# Side-chain swaps in a minibinder for Naegleria EF1B

The target is a Naegleria protein containing the guanine nucleotide exchange domain of translation elongation factor EF1B beta/delta.

Target sequence: MAPKITKSQLILLVKPDLPDGPEDETAEQMNQRMDQHLADLEKRIRDISIEFLEWGEIRKEDFAFGLKVLRVVATIHDDSKVSLDKVTGLFYNEEEDEPVMEGVSSCEVEAWNKL

Starting minibinder: DPDDLLPVGVHFRARRAPSGERRQRLRIYVRRGDRIRRLLAVEVPRSRSALLLELARRRARGLPREARRRIERAVRLGLGRAHADFFFTVRADQ

Folding the sequences together gives this model.
Amino acid sequence: MAPKITKSQLILLVKPDLPDGPEDETAEQMNQRMDQHLADLEKRIRDISIEFLEWGEIRKEDFAFGLKVLRVVATIHDDSKVSLDKVTGLFYNEEEDEPVMEGVSSCEVEAWNKL
Amino acid sequence: DPDDLLPVGVHFRARRAPSGERRQRLRIYVRRGDRIRRLLAVEVPRSRSALLLELARRRARGLPREARRRIERAVRLGLGRAHADFFFTVRADQ
Repeated sequence: MAPKITKSQLILLVKPDLPDGPEDETAEQMNQRMDQHLADLEKRIRDISIEFLEWGEIRKEDFAFGLKVLRVVATIHDDSKVSLDKVTGLFYNEEEDEPVMEGVSSCEVEAWNKL
Repeated sequence: DPDDLLPVGVHFRARRAPSGERRQRLRIYVRRGDRIRRLLAVEVPRSRSALLLELARRRARGLPREARRRIERAVRLGLGRAHADFFFTVRADQ
């Protein structure tokens, strides 16, 4: 009987840390800066290559006044060296309560599903 | 009417200096018409987080009374927290 590789899907909410913009910028200008910031974050996430970790859909979601988050789907191989904590740790250090990835303010787990 | 409203965002973030010192950053934004103004953007050592309340009070003095009260409450709730976001809207003439 061939071993079956089992996988888990992680859904993460990656909250940005948007740099300060020009004083008195318009709401539309801030939205455009946020969109570019999130696009840059997505590119950096996709550039992360870790064995047993596969990135899925990454999309922008509104969450509050002038702010957006990235909803990041990742698939990990169960029983590998890649854990939930390793994946969230790419963005935020829970033990030290501080960001890890530049341009990120926090990372929350929305869902963890066996596949 | 959106022009009668004053949306406010209050945001706390954990930061770390190159020396390794833990810091807390506070940013406060207000929307006036179609403009978003950065009312306050300051970073202090975590040990000095109480200073953030005084700084926020100073920068909010030109805002309507209800906005000042809600900013103060949001800042009190966020002091020392690594990540906190508060959003509210008041009438611009309040």

All structures and binding changes here are computed, and none has been checked by measurement.

## The sheet facing target F65

The first design makes the swaps R27E/Y29F/I36R. In the starting binder, our baseline, R27 forms salt bridges with target D17 and D20, Y29 hydrogen-bonds to target D20 and rests on F65, and I36 lies against target A27 and M30. The modelled interaction gets weaker, so the baseline stays. The binder cannot be placed reliably. Possible causes include an acid facing acids, a missing hydroxyl and a charge on a nonpolar patch.

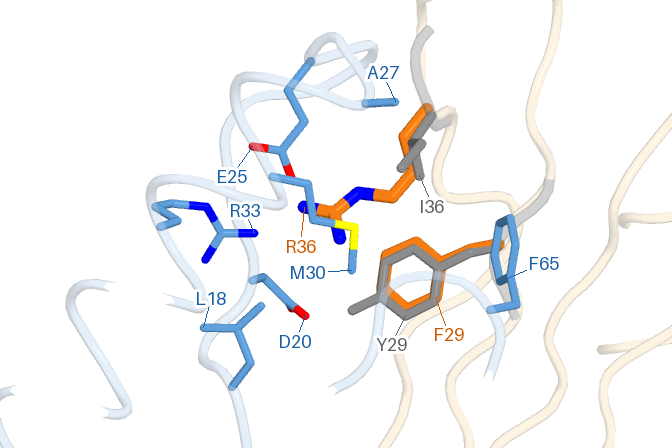
I36R and Y29F overlaid on the baseline pose near target D20, A27, M30 and F65, with old side chains gray, new ones orange and target residues blue. These views use one predicted model apiece and draw its polar contacts as dashes; a bond that most other predictions lack is treated as absent in the text.

Next comes G9A, in the binder's first strand, where glycine only grazes target F65. The calculation favors it, and it enters the baseline. The added methyl sits against the F65 ring, probably filling a small gap, and alanine also suits a strand better than glycine does. Elsewhere, binder R35 gains a salt bridge to target D24, while Y29 loses its hydrogen bond to target D20.

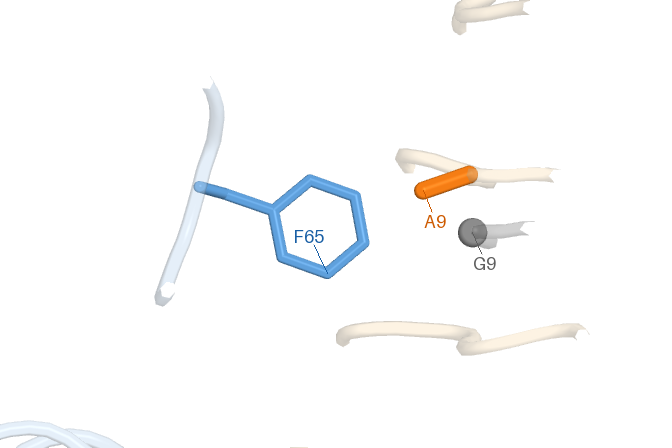
G9A beside target F65.

H11S/R31E changes two neighbors of nonpolar target residues: binder H11 touches L67, and binder R31 leans on F65. This design ranks far lower and is dropped. No dependable binding mode emerges. Serine may be too short to cover L67, and glutamate adds negative charge near an acidic target, but either swap could be responsible.

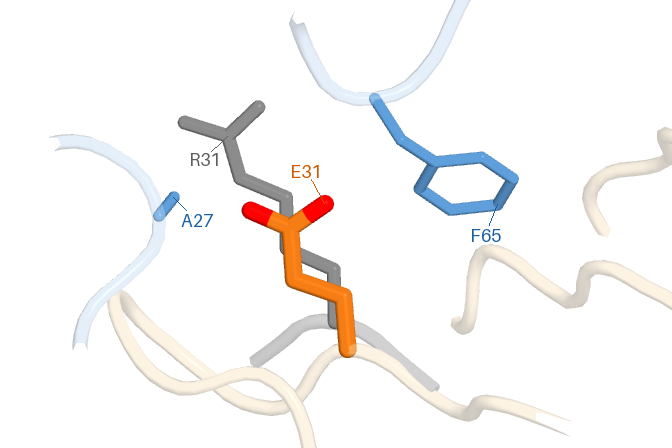
R31E with target A27 and F65.

## Around target K15, D24 and S105

In the baseline, binder R35 pairs with target D24 and touches E25, while binder D85 pairs with target K15. R35H/D85L is predicted to weaken binding greatly and is not kept. The model cannot settle on a complex. Histidine is short and mostly neutral, and leucine is uncharged, so both salt bridges would probably go.

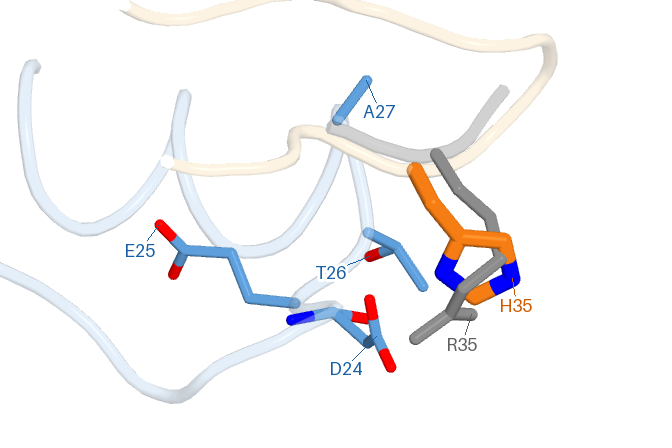
R35H with target D24, E25, T26 and A27.

R13N shortens a first-strand side chain that touches and hydrogen-bonds to target S105. The modelled interaction gets stronger, and N13 is carried forward. The asparagine only brushes target D17 and S105, while binder H83 gains contact with target Y92. These contacts do not clearly explain the gain, although less crowding among the binder's arginines might contribute.

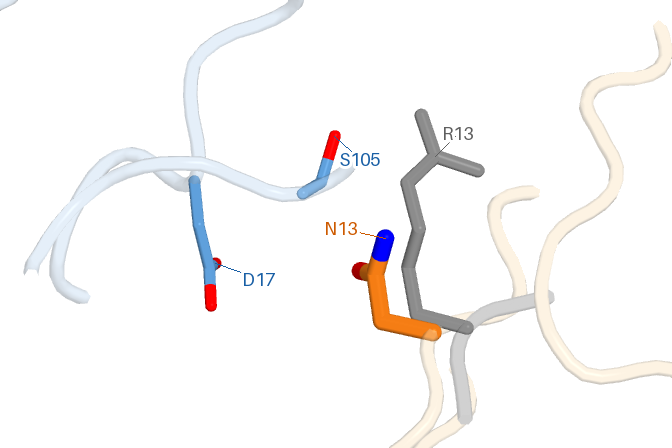
R13N with target D17 and S105.

## The acidic loops and the helix at target A27 and M30

The next design is R22H/R27Y/D34N. Binder R22 holds target E96 through both side chain and backbone, R27 bridges target D17 and D20, and D34 makes a backbone hydrogen bond with target A27. The calculation strongly disfavors the combination, which is set aside. Its placement is uncertain. Asparagine could keep the backbone bond, so suspicion falls more on the lost arginines.

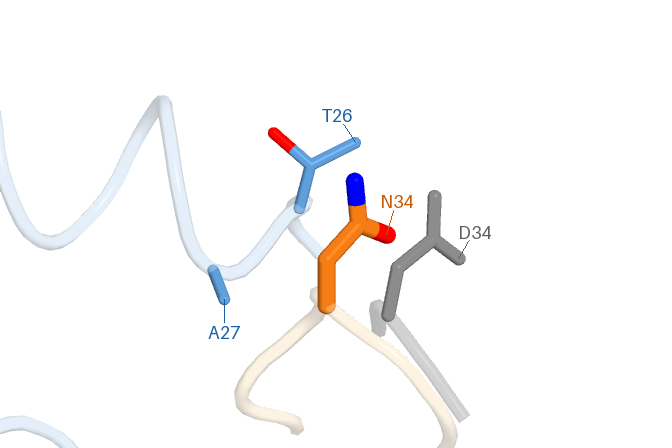
D34N overlaid on the baseline pose, with target T26 and A27.

I36V trims a third-strand residue that contacts target A27, M30 and F65 and bonds to the E25 backbone. The ranking is essentially unchanged, and the baseline keeps isoleucine. Valine preserves the backbone bond and the helix contacts but no longer reaches target F65, which binder F87 now touches. The extra carbon of isoleucine appears dispensable.

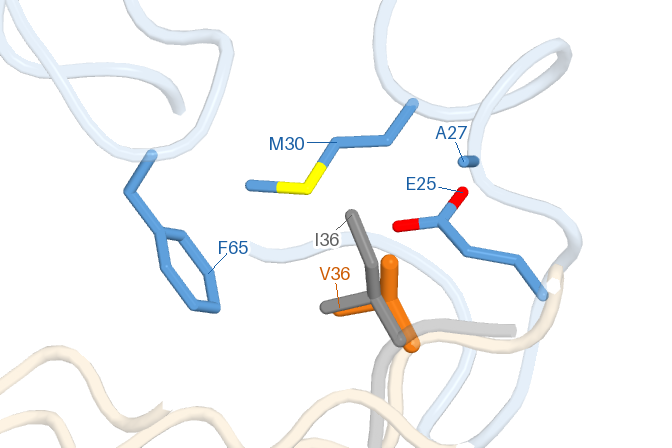
I36V with target E25, A27, M30 and F65.

R16M/R37I/R38Y replaces binder arginines with quite different roles. R16 pairs with target E96 and E98, R37 skims target E23 and D24, and R38 lies along the target's D20 to E23 loop, hydrogen-bonding to its backbone. Predicted binding falls sharply, and the swaps are discarded. No trustworthy structure results, plausibly because so much positive charge is withdrawn from beside acidic loops.

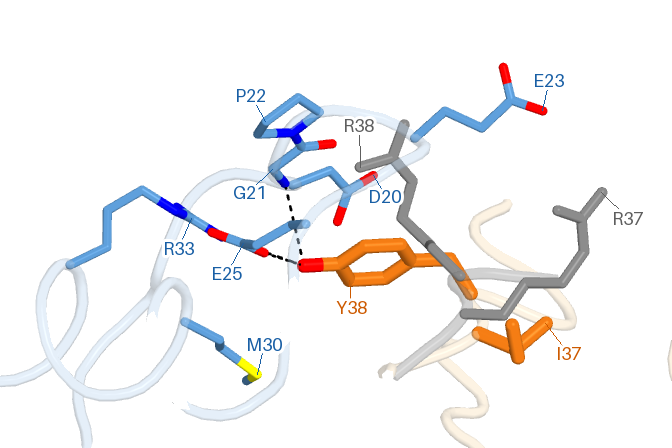
R38Y and R37I with target D20, G21, P22, E23 and E25.

Y29L exchanges a second-strand aromatic ring, lodged against target M30 and F65, for a branched aliphatic group. It ranks much lower, leaving Y29 in place. This lone swap is enough to leave the complex unresolved. Leucine is hydrophobic too, so the site seems to need the reach or flat shape of tyrosine. The hydroxyl may also matter, since phenylalanine was never tested alone.

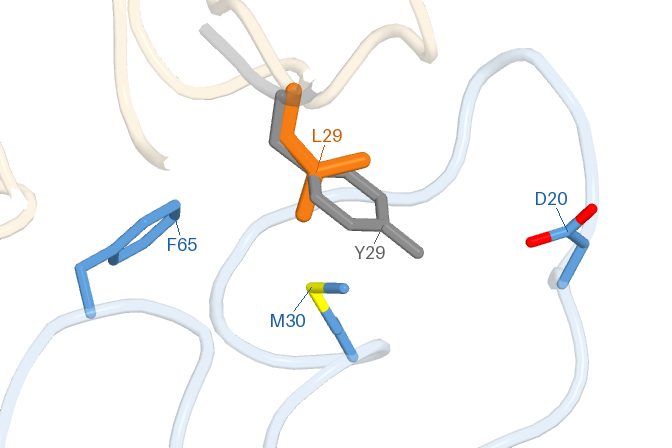
Y29L with target D20, M30 and F65.

R15L/I36L alters the binder's R15, a salt-bridge partner of target D17, and I36, which meets target A27, M30 and F65. The modelled interaction becomes far weaker, and neither swap is retained. With no reliable geometry to inspect, the cause stays open. L15 cannot pair with an acid, and L36 lacks the strand-friendly β-branching shared by isoleucine and valine.

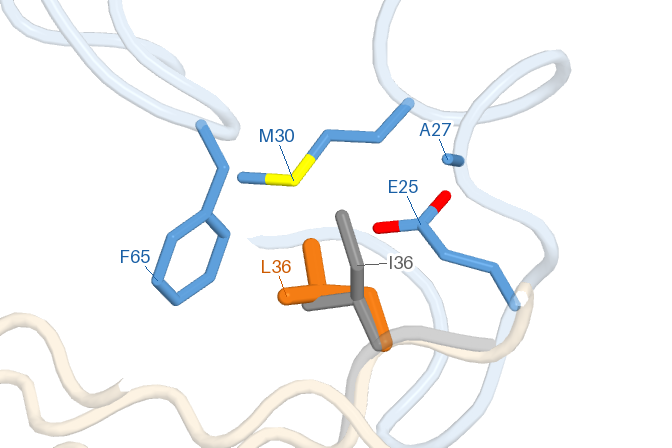
I36L overlaid on the baseline pose, with target E25, A27, M30 and F65.

R27L/R38N/F87W reaches both polar and nonpolar regions. Binder R27 and R38 hold the target loop running from D17 to E23, while F87 nestles against target F63, A64 and L67. This design is heavily disfavored by the calculation and goes no further. The binder finds no well-defined position. The loop loses long, charged partners, and tryptophan may be too bulky for its site.

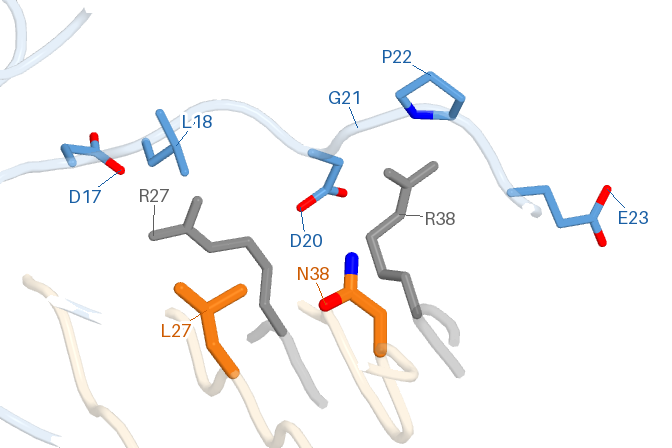
R38N and R27L with target D17, L18, D20, G21, P22 and E23.

## The second strand and its neighbors

R31P puts proline into the binder's second strand, where arginine rests on target F65. It is predicted to weaken binding, so R31 stays. Proline still touches F65, and binder N13 and R35 gain hydrogen bonds. However, binder P7 loses target F65, R27 loses its salt bridge to target D17, and R38 slips off target D20. Proline has no backbone NH and may distort the strand, shifting contacts well beyond its own site.

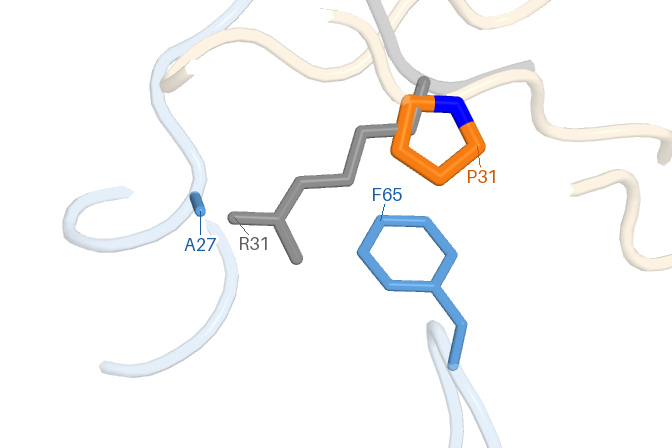
R31P with target A27 and F65.

Now consider R15K/R25E/F87Q. Binder R15 pairs with target D17, R25 with target D17 and D20, and F87 covers target F63, A64 and L67. The design ranks far below the baseline and is abandoned. Its arrangement on the target is unclear. Lysine keeps the charge, but the new glutamate would face aspartates, and glutamine is a poor substitute for a nonpolar ring.

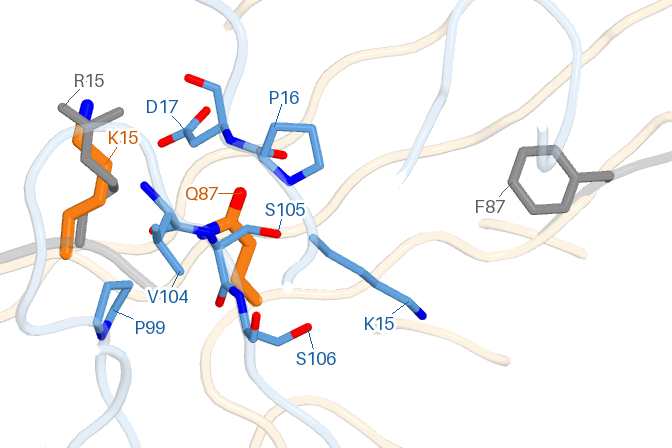
F87Q and R15K overlaid on the baseline pose, with target K15, D17, P99 and S105.

R25K/R38A changes the binder's R25, which bridges target D17 and D20, and R38, whose side chain hydrogen-bonds to the target G21 backbone. The predicted interaction is much weaker, and the baseline stands. Again the model offers no dependable complex. Alanine cannot reach along the loop, and lysine, though positive, lacks the broad hydrogen-bonding group of arginine. Either loss could matter.

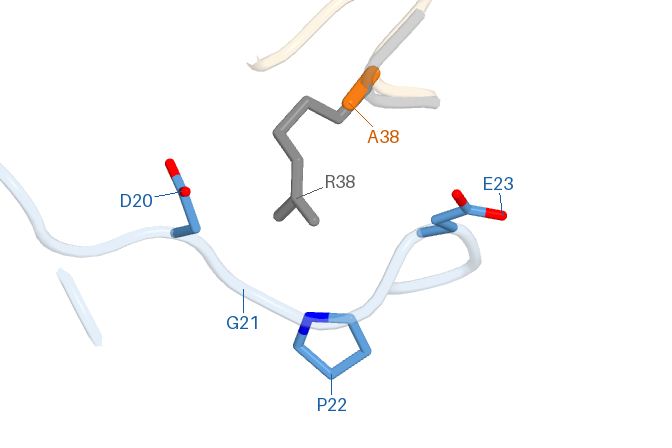
R38A with target D20, G21, P22 and E23.

## Target L67, D97 and D20

In L5T/H11L/A82P, binder L5 has no lasting target contact, H11 touches target L67, and the loop residue A82 touches target D97. The calculation favors this design, and all its swaps join the baseline. T5 makes no steady contact either, L11 and P82 keep the same partners, and binder F87 adds target F65. Leucine may match L67 better, and proline may stiffen the loop, but the contributions cannot be separated.

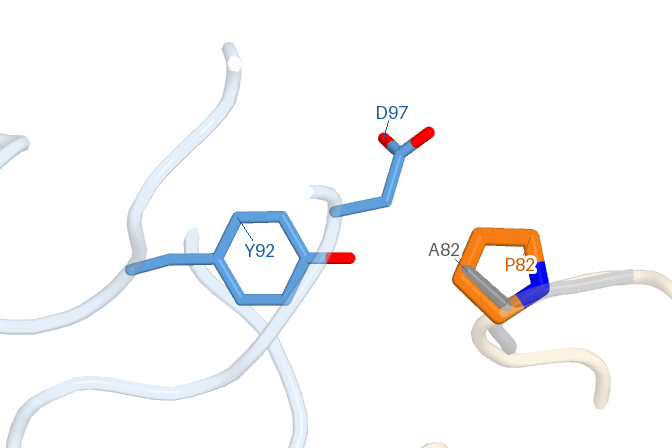
A82P with target Y92 and D97.

I36V/A41S makes swaps along the binder's third strand, where I36 contacts target A27, M30 and F65, and A41 only just reaches target D20. The pair is predicted to strengthen binding and is kept. S41 hydrogen-bonds to target D20, V36 gives up F65, and binder R38 gains a bond to the target P22 backbone. Because I36V alone was neutral, the serine hydroxyl is the likelier source of the gain, though that comparison used an earlier baseline.

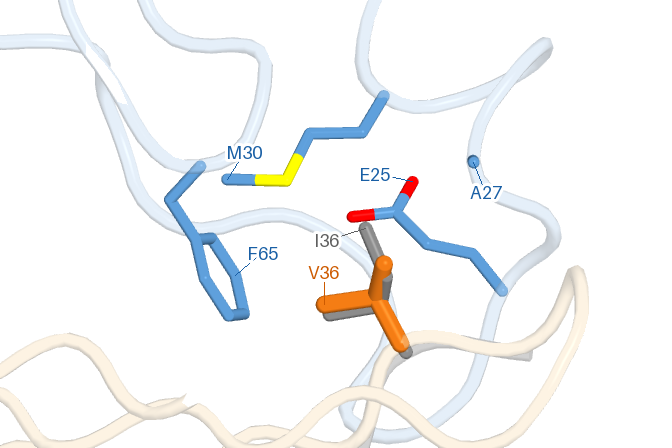
I36V with target E25, A27, M30 and F65.

## The interface as a whole

The best design carries L5T/G9A/H11L/R13N/I36V/A41S/A82P. It ranks far higher than the starting binder, and its interface is modelled with confidence.

Final sequence: DPDDTLPVAVLFNARRAPSGERRQRLRIYVRRGDRVRRLLSVEVPRSRSALLLELARRRARGLPREARRRIERAVRLGLGRPHADFFFTVRADQ

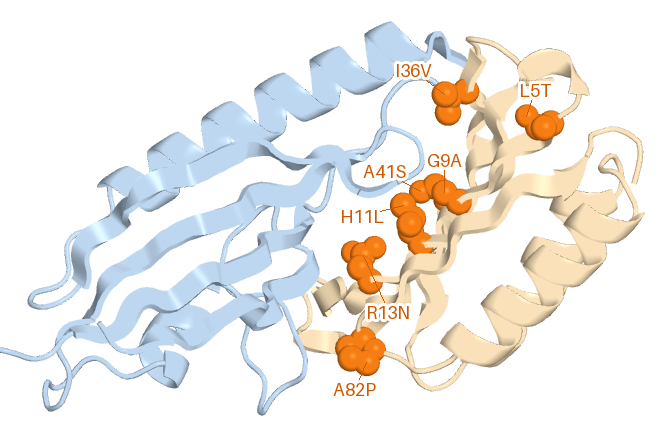
The final complex, with the target pale blue, the binder pale orange and side chains that differ from the start shown as orange spheres.

The predictions favor positive and hydrogen-bonding groups against the target's acidic loops. Binder R15, R25 and R27 meet target D17, with R27 also reaching D20, and the small polar N13 and S41 add hydrogen bonds to these acids. Binder R38 follows the loop backbone, R35 pairs with target D24, and R16 and R22 pair with target E98 and E96. The charges reverse at target K15, whose partner is binder D85.

Around target M30, F65 and L67, the predictions favor well-fitted nonpolar surfaces: a methyl at binder position 9, leucine at 11, and the rings of Y29 and F87. Position 36 accepts valine or isoleucine, and the backbones of binder residues 34, 36 and 38 bond to the target's own backbone.

The clearest swaps to avoid are leucine at binder position 29 and proline at 31, each disfavored on its own. Removing or reversing the charges that face the acidic loops also looks risky, although that evidence comes only from combined swaps, and R13N shows that not every arginine is needed in the model.